# Editing a minibinder against a Perkinsus olseni protein

The target was membrane-associated progesterone receptor component 1 from Perkinsus olseni.

Target sequence: MSKDTSSRWTDAAAVVGGVLAAYFLYETYQDYRERRRQEEWERLVARMTIPARDGWTANELRVYDGSDNTPILIGVKDKVYNVWTKADLYGPGGGYHIFAGRDASRLLAKGILKDSEDNGEALTKQEMNQLDDWAQMFESKYPCVGTTAK

Starting binder sequence: SIEELQKTHKEILKLFLEINNELEAMKDESSSEKERKEIEKMIKILDKAEIEYAFGYNAVMKVLLQ

A model of the two together, with the target as the first chain:
Amino acid sequence: MSKDTSSRWTDAAAVVGGVLAAYFLYETYQDYRERRRQEEWERLVARMTIPARDGWTANELRVYDGSDNTPILIGVKDKVYNVWTKADLYGPGGGYHIFAGRDASRLLAKGILKDSEDNGEALTKQEMNQLDDWAQMFESKYPCVGTTAK
Amino acid sequence: SIEELQKTHKEILKLFLEINNELEAMKDESSSEKERKEIEKMIKILDKAEIEYAFGYNAVMKVLLQ
């Protein structure tokens, strides 16, 4: 009778210990997954961050079009923005990829998505106002990484 | 007036930014991978809507000022 009762308490202790161990392993795994995700995000941010500089040339911008997971740089007015977080829009295959790796000022000002639609004429006052609005939008959403070359 | 349309446009862009910032904050606070993926889908929809709105506004202004 006493051995039977003692065996039941030993079995109950083993079950409780097993449940606690499974709980701790689950919690440890969840913490590990979260730390890994944060570390991967931080490494991605570091790869995509570009020190600000002045005098970005067209040739220098052209390499930053999101191909091969590069940053995505877009020139708007006299400033350059890193839009890597919106690769779905501006990266390869995105509907607005035409802006990537270049000064997009004329396309944005004119509201066009093809260089062939640009008539080459000086921007009108309204087109300059629209470009200012685009510049404000980019400035509010994306890090500025410098200026375009004159 | 044209000036009122231009002012309203700037207010709309500001609202798009505010909604985007809130969705990004919700994504960063989420502990569920499923929830984060759903929020990312919403952000992508909003991103497309914002830029399409801005191009639509440009097209409207072009007609009004020709």

All structures and binding effects described here came from computation, not measurement.

## 1. Leu17Ala and Lys48Ser

Leu17, on the binder's first helix, rested against target Ser140, while Lys48, on the second, grazed target Leu89. Modeling suggested that, upon Leu17Ala and Lys48Ser, the binder lost affinity, so the starting design remained the parent sequence. Ala17 made no lasting contact, Ser48 still grazed Leu89, and binder Ile51 lost target Tyr90. These small changes did not single out a cause.

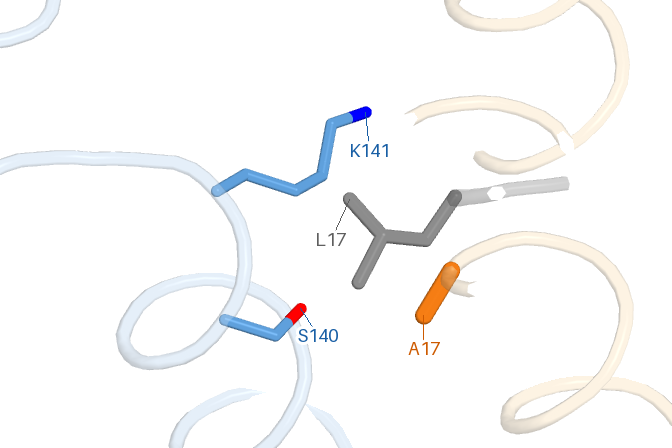
Leu17Ala is shown near target Ser140 and Lys141, with the old side chain gray, the new one orange and target residues blue. Here and below, any dashes link polar atoms that lie close in one sampled model; the text goes by what most predictions agree on, which may be fewer bonds.

## 2. Glu33Phe and Arg36Lys

On the second helix, Glu33 brushed target Arg33 and Arg37, and binder Arg36 lay against Arg37 despite their like charges. For the binder carrying Glu33Phe and Arg36Lys, predicted association was on par with the parent sequence, which was retained. Phe33 settled against Arg37 as Lys36 lost contact, perhaps an even trade.

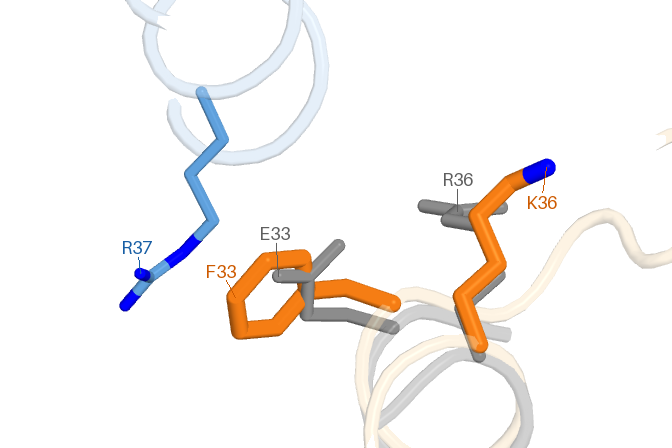
Glu33Phe and Arg36Lys are shown beside target Arg37, with the old binder laid onto the new pose.

## 3. Leu17Ser and Glu33Tyr

Leu17 lay against target Ser140, and Glu33 skimmed target Arg33 and Arg37. Leu17Ser and Glu33Tyr left the binder about equally potent in the prediction and were not kept. Ser17 only brushed Ser140, while Tyr33 took over from binder Arg36 against Arg37. Leucine at 17 therefore seemed dispensable, unless the tyrosine compensated.

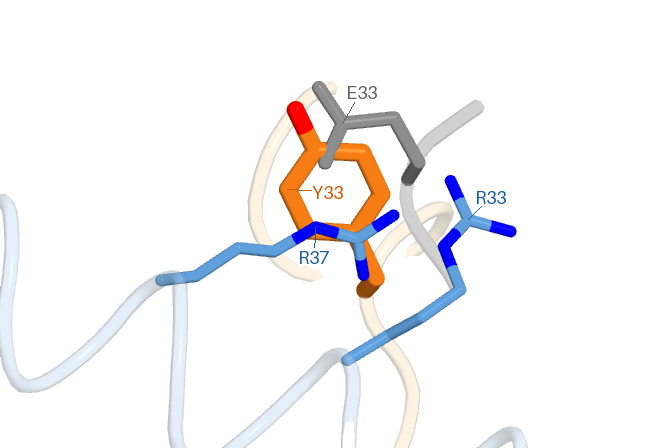
Glu33Tyr is shown with target Arg33 and Arg37.

## 4. Asn20Phe and Asn58Gln

Asn20, on the first helix, grazed target Lys86. Asn58, on the second, hydrogen-bonded to the backbone of target Leu108 and lay against target Gln130. With Asn20Phe and Asn58Gln, the binder was predicted to grip far better, and this variant became the parent sequence.

Phe20 rested against target Lys141, whose long hydrocarbon stem can accommodate a ring. Gln58 preserved the asparagine's contacts and added a hydrogen bond to target Trp134. Its extra methylene plausibly let the amide reach both partners, although the paired edits could not be credited separately.

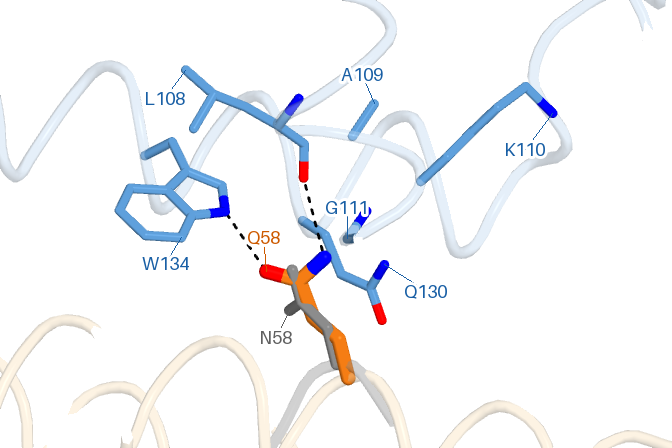
Asn58Gln is shown among target Leu108, Gln130 and Trp134.

## 5. Tyr57Asn and Gln58Asn

Tyr57 brushed target Gln126 and Gln130, while neighboring Gln58 touched Gln130 and bridged target Leu108 and Trp134. Modeling suggested that, upon Tyr57Asn and Gln58Asn, the binder lost much of its affinity, and the variant was discarded. Asn57 had no stable partner, and Asn58 kept only Gln130. The missing hydrogen bonds were a likely cause, though removing the tyrosine may also have mattered, since Asn58 had reached Leu108 in the starting design.

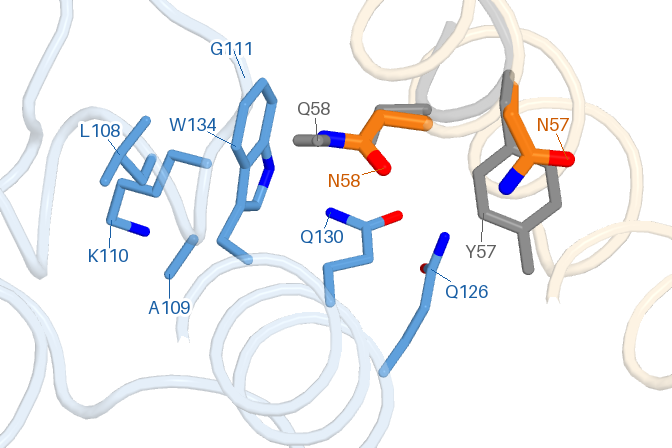
Tyr57Asn and Gln58Asn are shown near target Leu108, Gln126, Gln130 and Trp134.

## 6. Lys48Thr and Glu52Ala

Lys48 and Glu52, a turn apart on the second helix, grazed target Leu89 and Tyr96, respectively. For the binder carrying Lys48Thr and Glu52Ala, computed association matched that of the parent sequence, which stayed in place. Both replacements kept the same glancing contacts, suggesting that these charges at the rim contributed little.

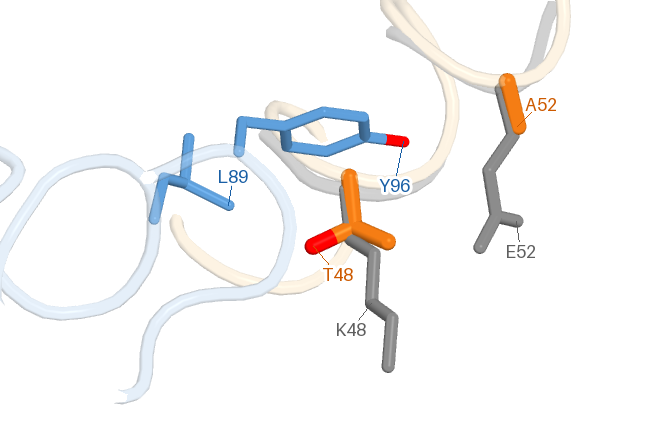
Lys48Thr and Glu52Ala are shown with target Leu89 and Tyr96.

## 7. Phe20Asp and Phe55Met

Phe20 leaned on target Lys141. Phe55, on the second helix, occupied a largely hydrophobic pocket formed by target Tyr96, Phe99, Gly111, Leu113 and Trp134. Phe20Asp and Phe55Met rendered the binder less potent in the model and were dropped. Asp20 formed a salt bridge with target Lys86, but Met55 retained only Leu113 and Trp134. A flexible thioether probably filled the pocket less well than a flat ring.

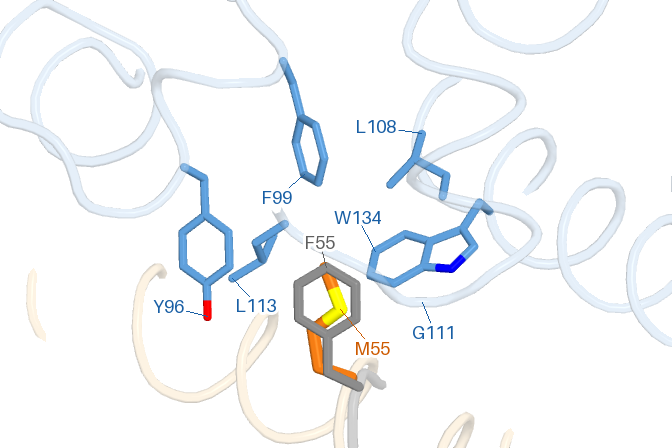
Phe55Met is shown among target Tyr96, Phe99, Leu113 and Trp134.

## 8. Leu17Ile and Phe55Trp

Leu17 touched target Ser140, and Phe55 sat in the pocket between target Tyr96 and Trp134. With Leu17Ile and Phe55Trp, the predicted grip was far worse, so the parent sequence stood. Ile17 only skimmed Ser140, while Trp55 gained target Ile112 but lost Tyr96. Because serine at 17 had been tolerated, an ill-fitting, oversized indole was the likelier explanation.

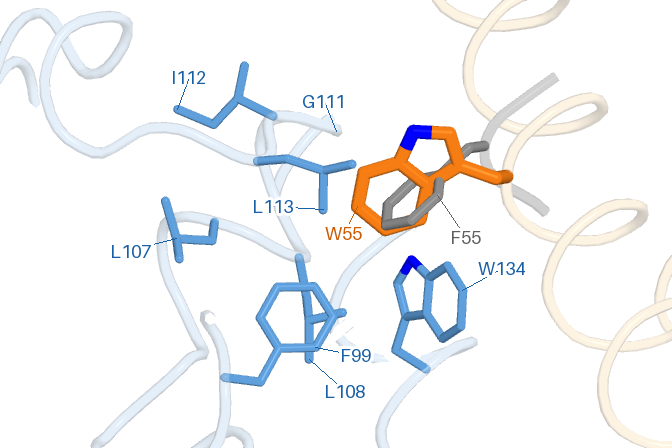
Phe55Trp is shown among target Phe99, Ile112, Leu113 and Trp134.

## 9. Phe55Tyr and Leu65Arg

Phe55 filled the same pocket, and Leu65, near the binder's C-terminus, rested against target Gln126. Modeling suggested that, upon Phe55Tyr and Leu65Arg, affinity fell sharply, and the variant was set aside. The binder could not be placed reliably, so its contacts were unknown. Burying a hydroxyl may have been costly, but the arginine could also have been responsible.

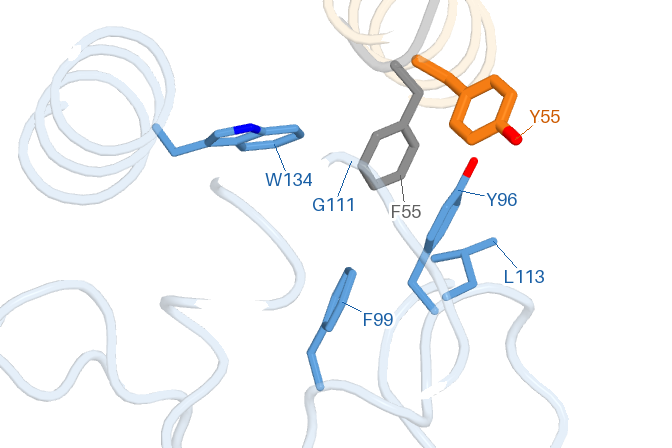
Phe55Tyr is shown near target Tyr96, Phe99 and Trp134, with the variant laid onto the earlier design's pose.

## 10. His9Arg and Leu13Met

His9 and Leu13, on the first helix, both lightly touched target Asp133. For the binder carrying His9Arg and Leu13Met, predicted association was disfavored relative to the parent sequence, and neither edit was kept. Arg9 formed a salt bridge with Asp133, and Met13 reached target Met137, gains that did not explain the result. Binder Asp47 also ended up near target Asp88, a possible source of repulsion.

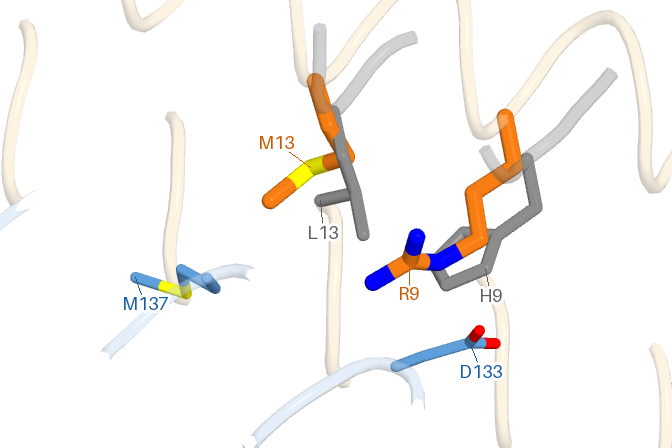
His9Arg and Leu13Met are shown with target Asp133 and Met137.

## 11. Glu52Gln and Phe55Met

Glu52 grazed target Tyr96 at the edge of the pocket holding binder Phe55. Glu52Gln and Phe55Met were predicted to render the binder less potent, leaving the parent sequence unchanged. Gln52 still grazed Tyr96, while Met55 touched target Phe99, Gly111 and Trp134 but missed Tyr96 and Leu113. As in variant 7, methionine covered only part of the pocket, which probably explained the loss.

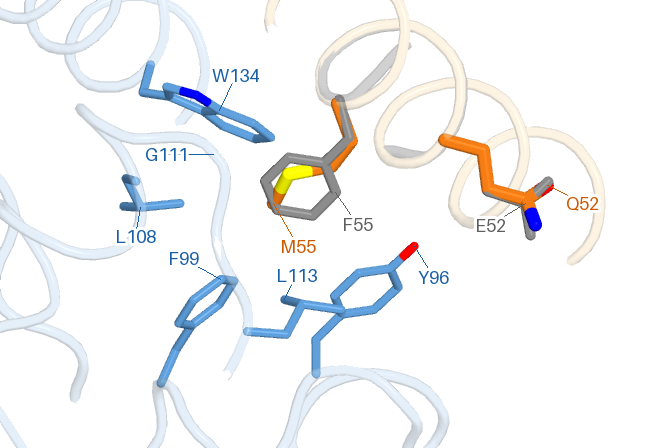
Glu52Gln and Phe55Met are shown near target Tyr96, Phe99, Leu113 and Trp134.

## 12. Lys27Leu and Ala54Met

Lys27, on the first helix, had no lasting target contact, and Ala54, on the second, lay against target Trp134. With Lys27Leu and Ala54Met, the binder was expected to grip better, and this variant became the parent sequence.

Met54 reached target Asp133 as well as Trp134, plausibly covering surface that alanine had left open. Binder His9 and Leu13 also engaged Asp133, and Glu33 paired with target Arg37. Leu27 remained out of contact, although an indirect contribution could not be excluded.

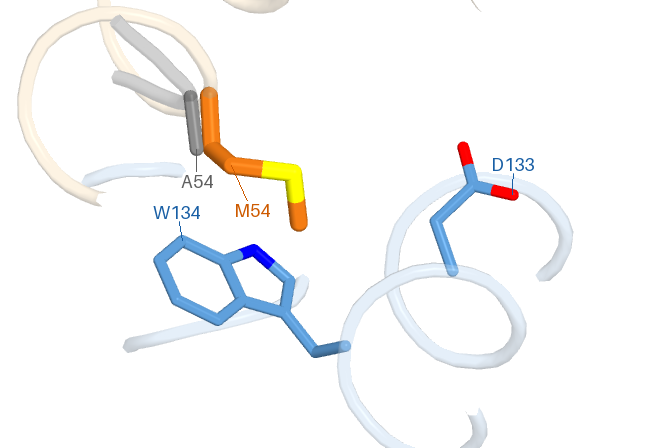
Ala54Met is shown with target Asp133 and Trp134.

## 13. Glu50Lys and Gln58Arg

Glu50, on the second helix, touched target Met137 and formed a salt bridge with target Lys141. Gln58 hydrogen-bonded to target Leu108 and Trp134. Modeling suggested that, upon Glu50Lys and Gln58Arg, the binder suffered a large loss of affinity, and the variant was rejected. No dependable binding geometry emerged. Lys50 may have repelled Lys141, and arginine, bulky and unable to accept a hydrogen bond, may have been a poor substitute for the amide.

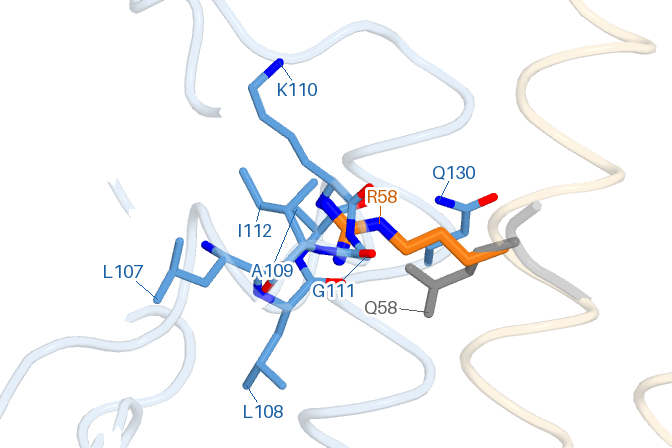
Gln58Arg is shown near target Leu108, Lys110 and Gln130, with the variant laid onto the earlier design's pose.

## 14. Lys44Arg and Ile51Val

On the second helix, Lys44 lay against target Asp88, and Ile51 against target Tyr96 and Trp134. For the binder carrying Lys44Arg and Ile51Val, modeled association was on par with the parent sequence, which was retained. Both replacements kept their partners, presumably because one preserved the positive charge and the other the branched hydrophobic shape.

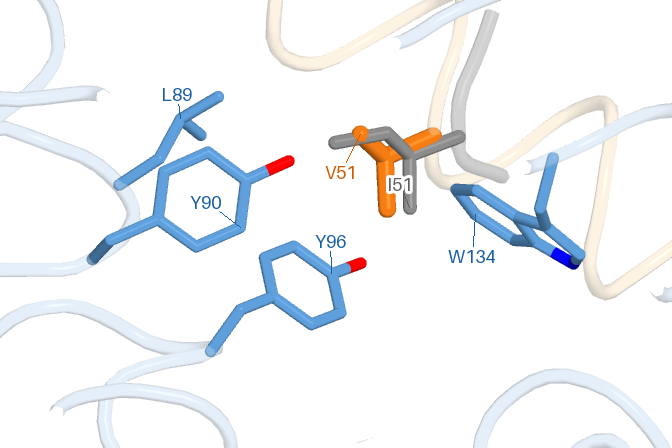
Ile51Val is shown among target Leu89, Tyr90, Tyr96 and Trp134.

## 15. Phe20Asp and Met54His

Phe20 rested against target Lys141, and Met54 against target Asp133 and Trp134. Phe20Asp and Met54His left predicted potency about the same and were not adopted. Asp20 only brushed Lys141, His54 kept methionine's partners, and binder Gln58 gained a hydrogen bond to the backbone of target Ala109. Histidine apparently supplied comparable bulk. The tolerance of Asp20 also hinted that positions 58 and 55 had mattered more than 20 in variants 4 and 7, respectively.

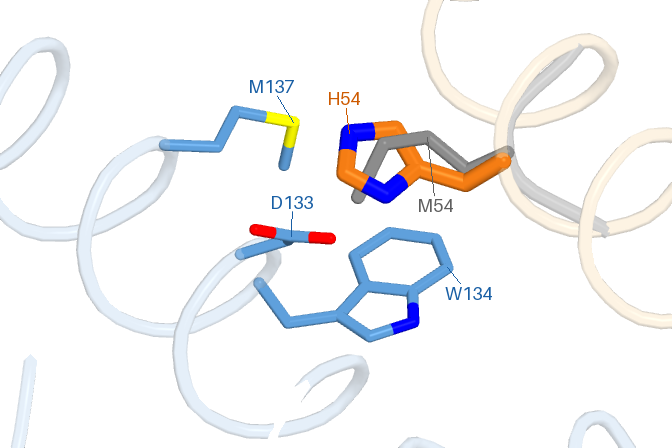
Met54His is shown with target Asp133, Trp134 and Met137.

## 16. Ile51Trp and Gln58His

Ile51 touched target Tyr96 and Trp134, while Gln58 bridged target Leu108 and Trp134. With Ile51Trp and Gln58His, the computed grip was worse, and the parent sequence stood.

Trp51 hydrogen-bonded to target Tyr90 and extended to target Phe99, Leu108 and Phe138, while binder Phe55 lost Phe99. His58 hydrogen-bonded to target Asp133 in place of glutamine's partners. Crowding of Phe55 or loss of the glutamine bridge may have outweighed the added contacts.

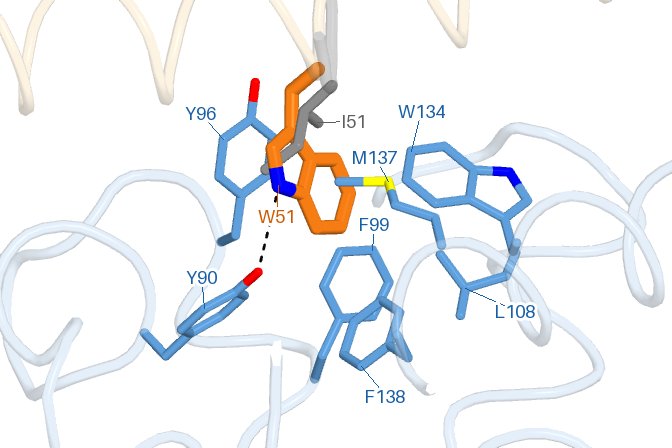
Ile51Trp is shown among target Tyr90, Tyr96, Phe99, Trp134 and Phe138.

## The final design

Variant 12 was the best overall, carrying Asn20Phe, Lys27Leu, Ala54Met and Asn58Gln. It was predicted to bind far better than the starting design, with a confidently modeled interface.

Final binder sequence: SIEELQKTHKEILKLFLEIFNELEAMLDESSSEKERKEIEKMIKILDKAEIEYMFGYQAVMKVLLQ

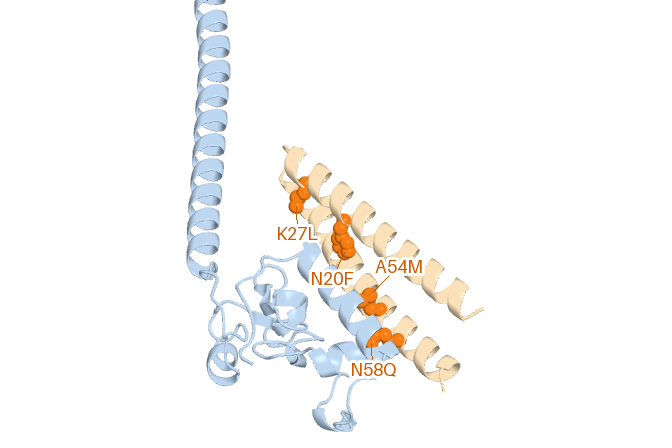
The final complex is shown with the target pale blue, the binder pale orange and side chains that differ from the start as orange spheres.

## What the predictions favored

The binder's second helix carried the core of the interface, around target Trp134. The predictions favored phenylalanine at binder position 55, in the hydrophobic pocket, and glutamine at 58, bridging the target's Leu108 backbone and Trp134. Every variant that replaced either fared worse, although always with a second edit. Beside them, a branched hydrophobic residue suited position 51, and methionine or histidine suited 54.

Around this core, the best design set binder Asp47 and Glu50 against target Lys86 and Lys141, and binder His9, Lys10 and Leu13 against target Asp133. Binder positions 20, 33, 36, 44 and 52 appeared more permissive.

The predictions argued against resizing the ring at 55 or adding a hydroxyl to it, replacing the amide at 58, and, more tentatively, crowding 51 or reversing the charge at 50. They also cautioned against relying on a new salt bridge or broader contact alone to improve binding.